The target is a bacterial phage tail lysozyme domain-containing protein.

Target sequence: MGLIGKTTPEKIWNFLKSKGLSSCGAAGLMGNLYAESGLNPQNLQNSYEKKLGHTDASYTAAVDNGSYGNFARDGAGYGLAQWTYHTRKAALLEYAKAAGKSIGDLETQMGFLMKELTEATKPHCQY

Starting minibinder sequence: MTLKEFFRSIRREDGLSREEAARLFYAAADYMARLARALPSFLNPSEEYREELVEYFADVVYPPGEDPAAKERFKRRIRERLDRGR

Predicted structure:
């Protein structure tokens, strides 16, 4: 059972609303995610595609199957929020493995992002 | 569907007046600024991204060809709110 919506923006919006974000919170967060990744959960920072010899898809597959072991510490921005710093990338990887999901899974990344936001901030958009 | 098209559809579906849509995006910009201060390496977008988003919000509130002076004032106010996150 996946996210509700026909398109990626619909799926993200509906997820955020289901987690209690106001419309302005959802709109603001989606603006930020768009800037980071174009809302592509498998987005690998472009400068690192050549450096690592991977595309978005091949990087995700290699992390998932274990053939690439340096996800957390390679310095490459990855995913919806372009996770880069090694502690955050390690936490994302652990979260995805615990859920039995690909590192590039949209719903999994949104869940992890919400966990981070809850821990890092307490602001509520009132509108 | 582009993000701009999606936001336009939300305004239409919720029946938001121009004023209500403007308040929504002012509040969105305020939230973005708070996130940027809390997670600066995470949500502090480039100047080019910042201007692109300002234009997206403005196009939803002031469709092309409508009241360009008001649209520019709206964009200035969005920029001011986003700058609070710097």

Every structure and outcome here comes from computational prediction rather than measurement.

The first variant, F7V, shrinks a phenylalanine in the binder's first helix that rests on target A27. Its predicted binding falls far behind that of the start, which remains the working design. No reliable bound arrangement emerges, perhaps because valine cannot span the gap the ring fills.

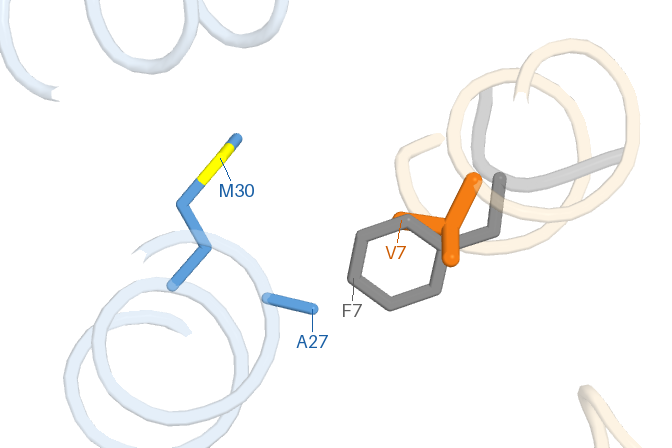
F7V near target A27 and M30, with the old side chain gray, the new one orange and target residues blue. Each close-up shows one of several predicted models, with close polar atoms joined by dashes; the text counts only contacts that most of the models share.

A28M lengthens an alanine in the binder's second helix that also touches target A27. Here the swap lowers predicted binding. The binder's placement becomes uncertain, suggesting little room for methionine where the two helices meet.

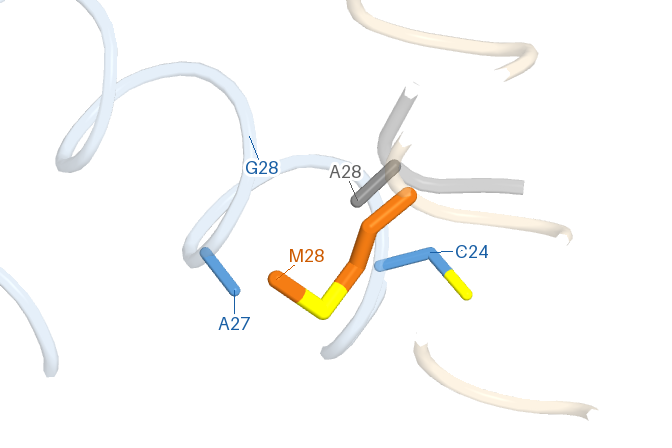
A28M beside target C24, A27 and G28.

M32Q/F42V changes a methionine lying on target G28 and N32, and a loop phenylalanine touching target A81, R88, L113 and L117. Set against the working design, this variant is predicted to be a far weaker binder. It has no dependable pose. Both swaps give up hydrophobic surface, so either could be responsible.

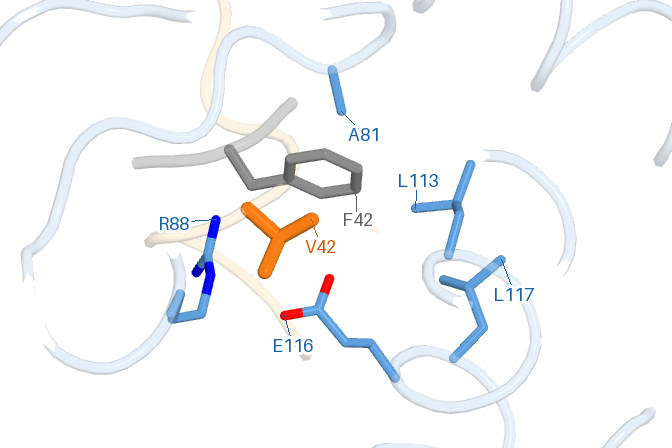
F42V among target A81, R88, L113, E116 and L117.

F25R puts a positive charge at a second-helix position with no steady target contact. The computed verdict is greatly reduced binding. The complex is poorly defined, and direct contacts do not explain why.

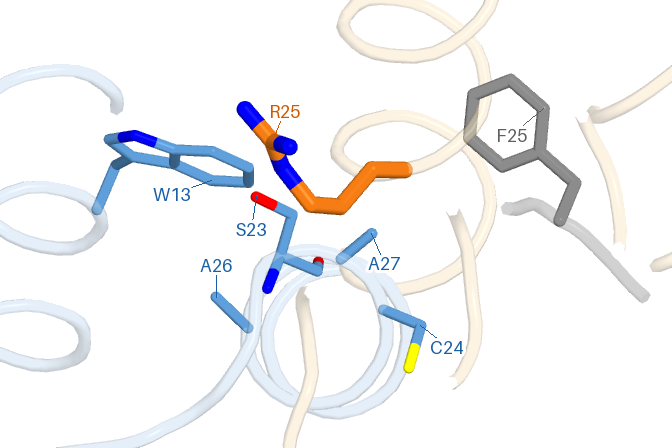
F25R laid onto the earlier pose, near target W13, S23, C24, A26 and A27.

F25E gives the same position a negative charge. With this swap, affinity is expected to drop steeply. Again no clear pose forms. Since both charges fare badly, the phenylalanine may support the binder's own hydrophobic packing.

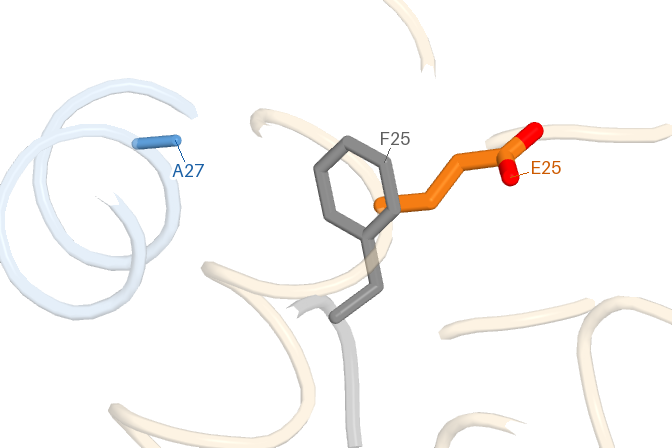
F25E near target A27.

A28G removes the methyl group that meets target A27. Applied to the working design, it strongly disfavors modelled binding. The binder cannot be placed with confidence; glycine probably costs both a snug contact and helix stability.

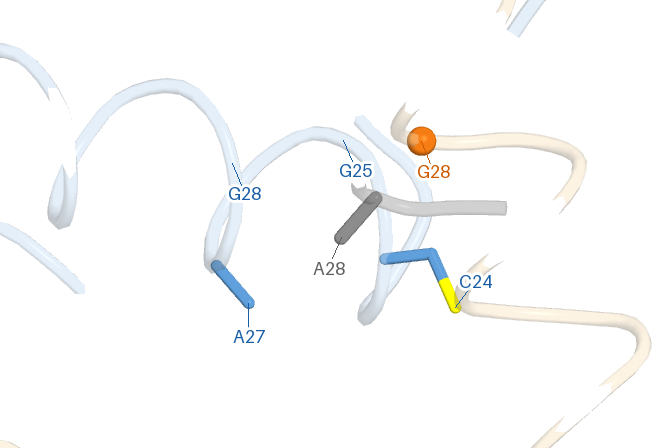
A28G opposite target C24, G25, A27 and G28.

L24A/M32G trims two second-helix residues, the leucine on target S23 and C24 and the methionine on target G28 and N32. Predicted binding trails the working design by a wide margin. No trustworthy complex results, plausibly because this helix loses too much of its contact face.

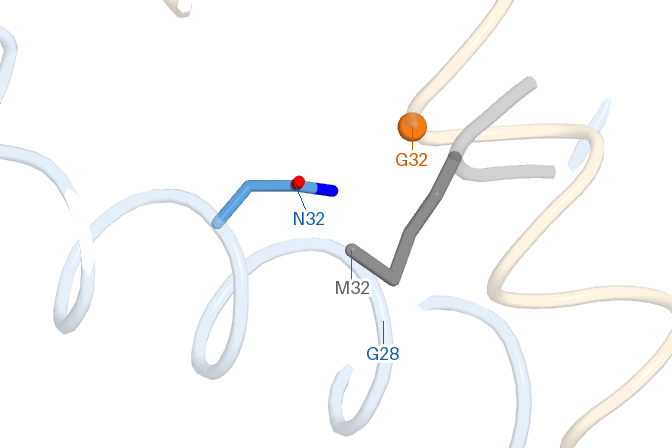
M32G beside target G28 and N32.

A28L places a branched hydrophobic side chain where alanine touches target A27. Here the swap sharply lowers predicted binding. The pose is unresolved, and together with methionine and glycine, leucine suggests a space sized for alanine.

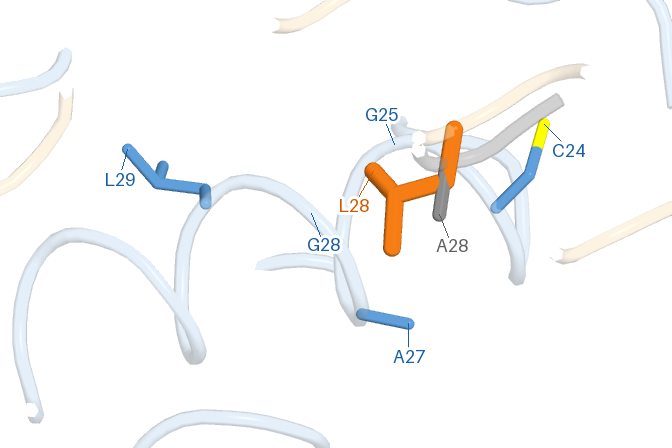
A28L laid onto the earlier pose, with target C24, G25, A27, G28 and L29.

Y56I replaces a third-helix tyrosine that leans on target Y34 and hydrogen-bonds to it. Set against the working design, the variant is a much stronger predicted binder, and it takes over that role. Isoleucine keeps the packing without the hydrogen bond. Binder E52 now packs against target Y34 and binder L39 reaches target T121, while binder F42 leaves target A81. A compact hydrophobic group may let the helix settle more comfortably around the target's ring.

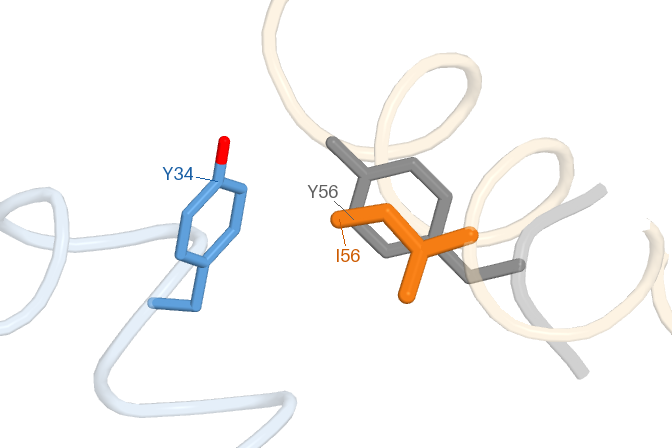
Y56I against target Y34.

Y31M/L53Y alters a second-helix tyrosine spanning target G25, G28, P123 and H124, and a third-helix leucine on target G31. The predicted verdict is much reduced binding. Methionine retains only target G25, while the new tyrosine touches target G31 and A35. Binder L35 gains target L29, but binder L39 loses target T121, and the backbone hydrogen bond between binder N44 and target E36 disappears. A broad ring probably covers the target's flat, glycine-rich surface better than methionine, though neither swap is tested alone.

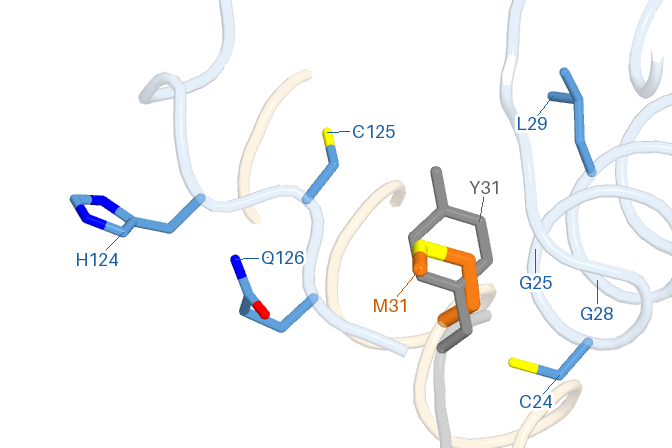
Y31M among target C24, G25, G28, L29 and H124.

L24Q/A28W/S41G changes the leucine on target S23 and C24, the alanine on target A27, and a loop serine grazing target R88. With these swaps, affinity is expected to decrease. Binder Q24 touches target S22 and C24 and hydrogen-bonds to the target backbone at S23 and C24. Binder W28 lies on target G28, hydrogen-bonding to its backbone and to target N32.

The pose shifts, however. Binder F7, D14 and F25 gain target M30, S23 and C24, respectively, while binder M1, A27 and Y31 lose target T7, C24 and G25. The new hydrogen bonds apparently do not repay the disturbed fit.

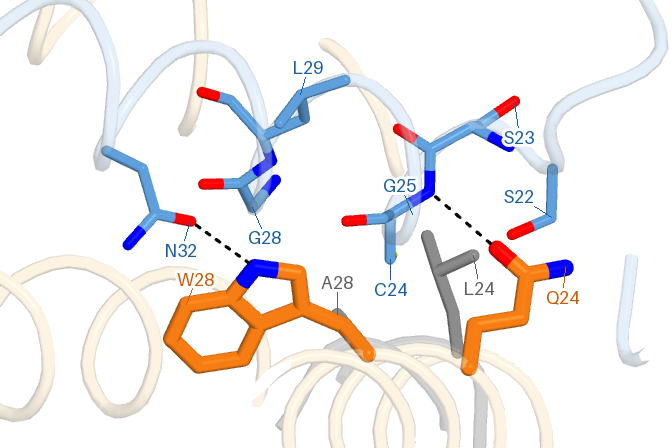
A28W and L24Q near target S22, S23, C24, G28 and N32, with the old binder laid onto the new pose.

L24I/F42G/E52R replaces the same leucine, the loop phenylalanine now resting on target R88, and a third-helix glutamate that touches and hydrogen-bonds to target Y34. Applied to the working design, the trio heavily disfavors predicted binding. Isoleucine holds only target C24, glycine merely brushes target E36, and arginine finds no lasting partner. Binder L39 also loses target T121. The cost is probably shared among several thinned patches.

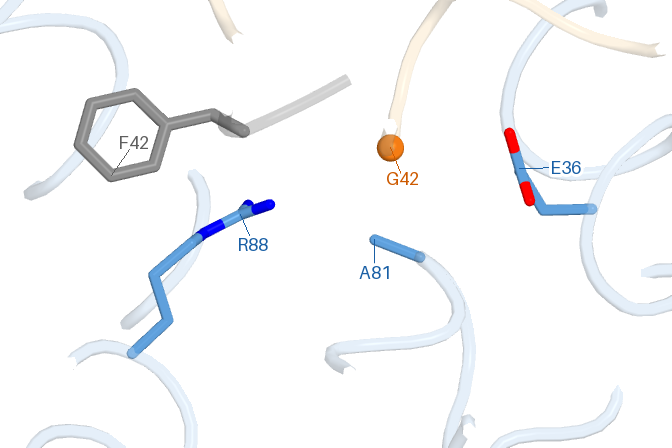
F42G near target E36, A81 and R88, with the old binder laid onto the new pose.

R34K/Y49A swaps a second-helix arginine that touches target H124 and hydrogen-bonds to its backbone, and a third-helix tyrosine on target A35. Predicted binding surpasses that of the working design, so both swaps carry forward. Lysine makes no steady contact, alanine still meets target A35, and binder L39 loses target T121. These contacts do not explain the gain, although a smaller residue at binder position 49 might ease crowding.

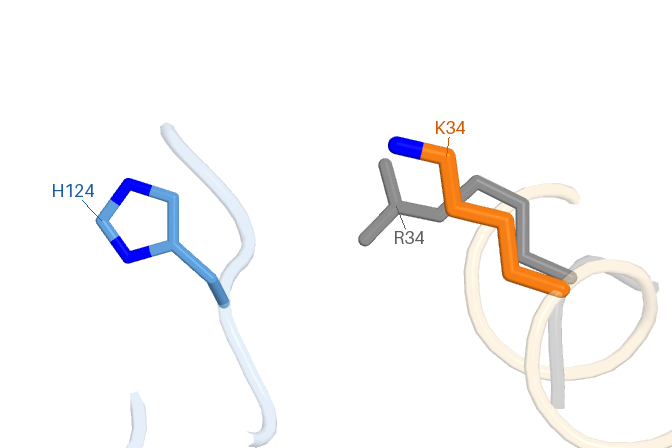
R34K near target H124.

L24V shortens the leucine covering target S23 and C24. Here the swap lowers computed binding. Valine keeps only target C24, although binder F7 picks up target W13. Like isoleucine, valine branches close to the backbone and seems unable to cover both of leucine's partners.

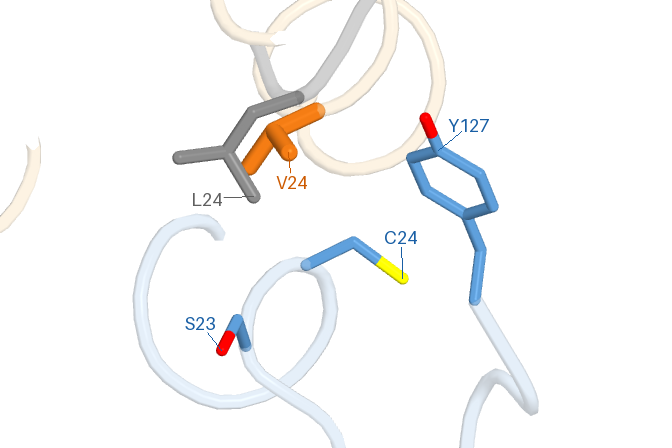
L24V with target S23, C24 and Y127.

R23E reverses a second-helix charge that has no stable partner on the target. Set against the working design, the variant is predicted to be a roughly equivalent binder, and it is not kept. Glutamate also stays clear of the target, so charge here probably matters little.

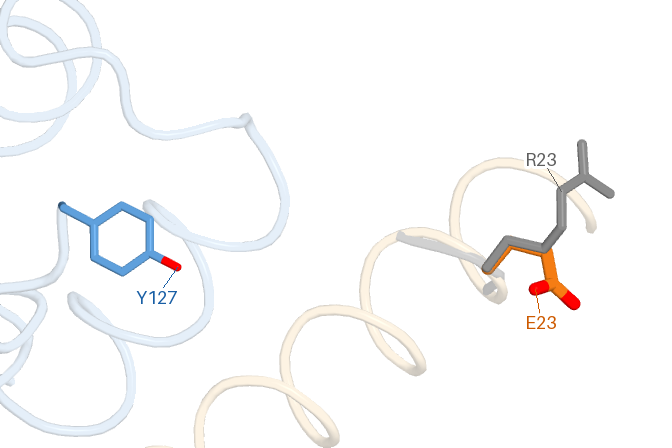
R23E with target Y127.

F7I/P45H changes the phenylalanine on target A27 and a loop proline on target A35. The modelled verdict is severely reduced binding. No convincing pose remains. The result echoes F7V, but losing proline's rigidity could also unsettle the loop.

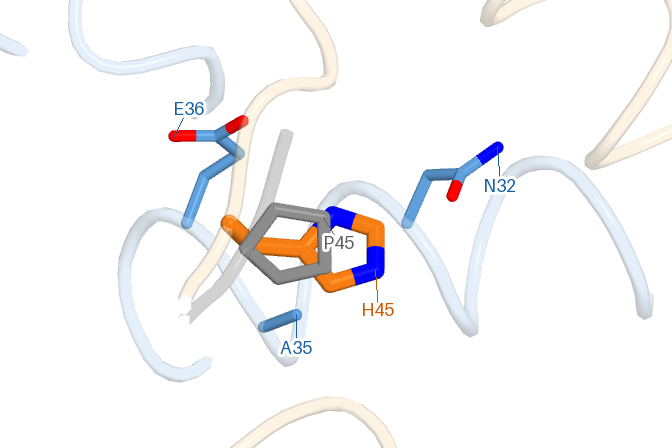
P45H near target N32, A35 and E36.

D14Y/L39R/S41G alters a first-helix aspartate without steady target contact, a loop leucine on target A120, and the serine skimming target R88. With these swaps, affinity is expected to increase, and the variant becomes the working design. Tyrosine settles against target W13, arginine keeps target A120, and glycine still grazes target R88, to which binder F42 gains a backbone hydrogen bond. Added aromatic packing and a more pliable loop are both plausible contributors.

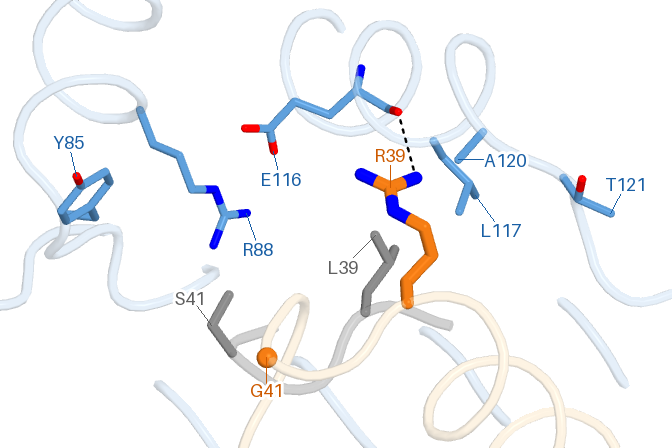
L39R and S41G near target Y85, R88, E116, L117, A120 and T121.

K34A/R39L trims a lysine with no lasting target contact and restores leucine where arginine meets target A120. Applied to the working design, the pair is about neutral for predicted binding and is not adopted. Alanine stays off the target, and leucine keeps the same contact. This hints that binder R39 is not essential to the previous gain.

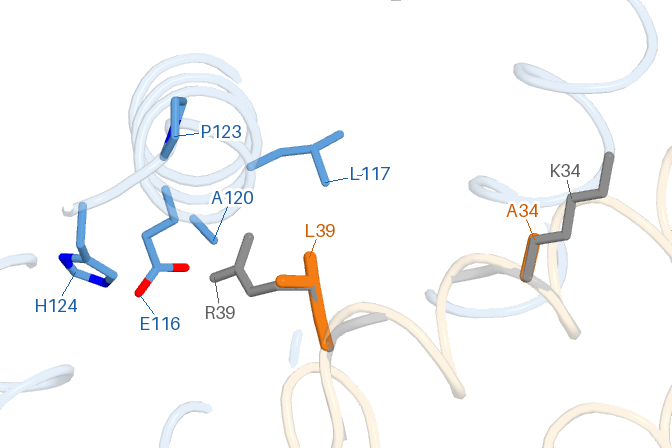
R39L and K34A near target E116, L117, A120, P123 and H124.

E20P replaces a glutamate early in the second helix that does not engage the target. Predicted binding resembles that of the working design, which stays unchanged. Proline makes no steady contact either, and is probably tolerated because a helix's first turn does not need its missing backbone hydrogen.

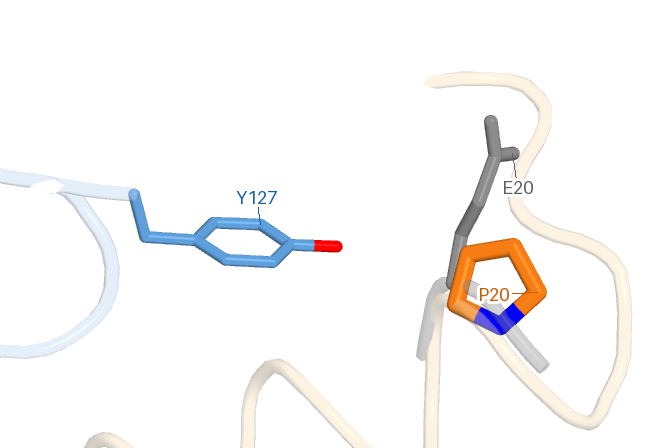
E20P with target Y127.

The best design overall carries D14Y/R34K/L39R/S41G/Y49A/Y56I. Its interface is confidently modelled, and its predicted binding is far stronger than that of the start.

Final sequence: MTLKEFFRSIRREYGLSREEAARLFYAAADYMAKLARARPGFLNPSEEAREELVEIFADVVYPPGEDPAAKERFKRRIRERLDRGR

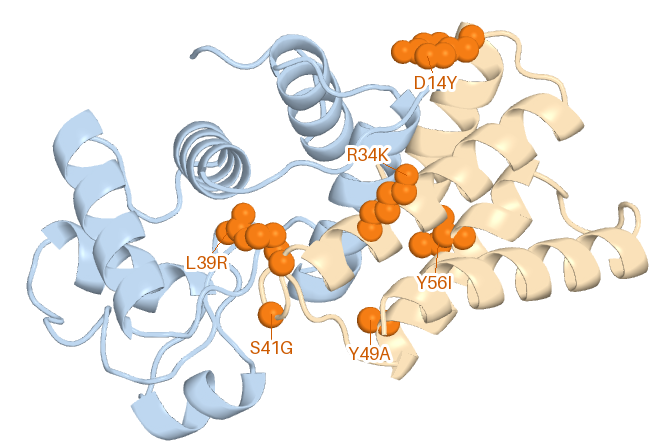
The final complex, with the target pale blue, the binder pale orange and side chains that differ from the start as orange spheres.

The predictions favor a closely fitted, mostly hydrophobic face along the target helix from S23 to E36. On the binder, that means phenylalanine at 7, leucine at 24 and alanine at 28. Combined swaps also support keeping binder Y31, M32 and L53 over this helix's glycines, P45 against target A35, and F42 against target R88, L113, E116 and L117.

The clearest predicted gain is isoleucine in place of tyrosine at binder position 56, against target Y34, to which binder E52 supplies a hydrogen bond. An aromatic at binder position 14 beside target W13, alanine at 49 and glycine at 41 appear useful, though each is favored only in company. Binder positions 20, 23, 34 and 39 tolerate the alternatives tried. The predictions argue against shrinking the binder's rings at 7, 31 or 42, resizing its alanine at 28, or putting a charge in place of its F25, even though that residue makes no steady contact with the target.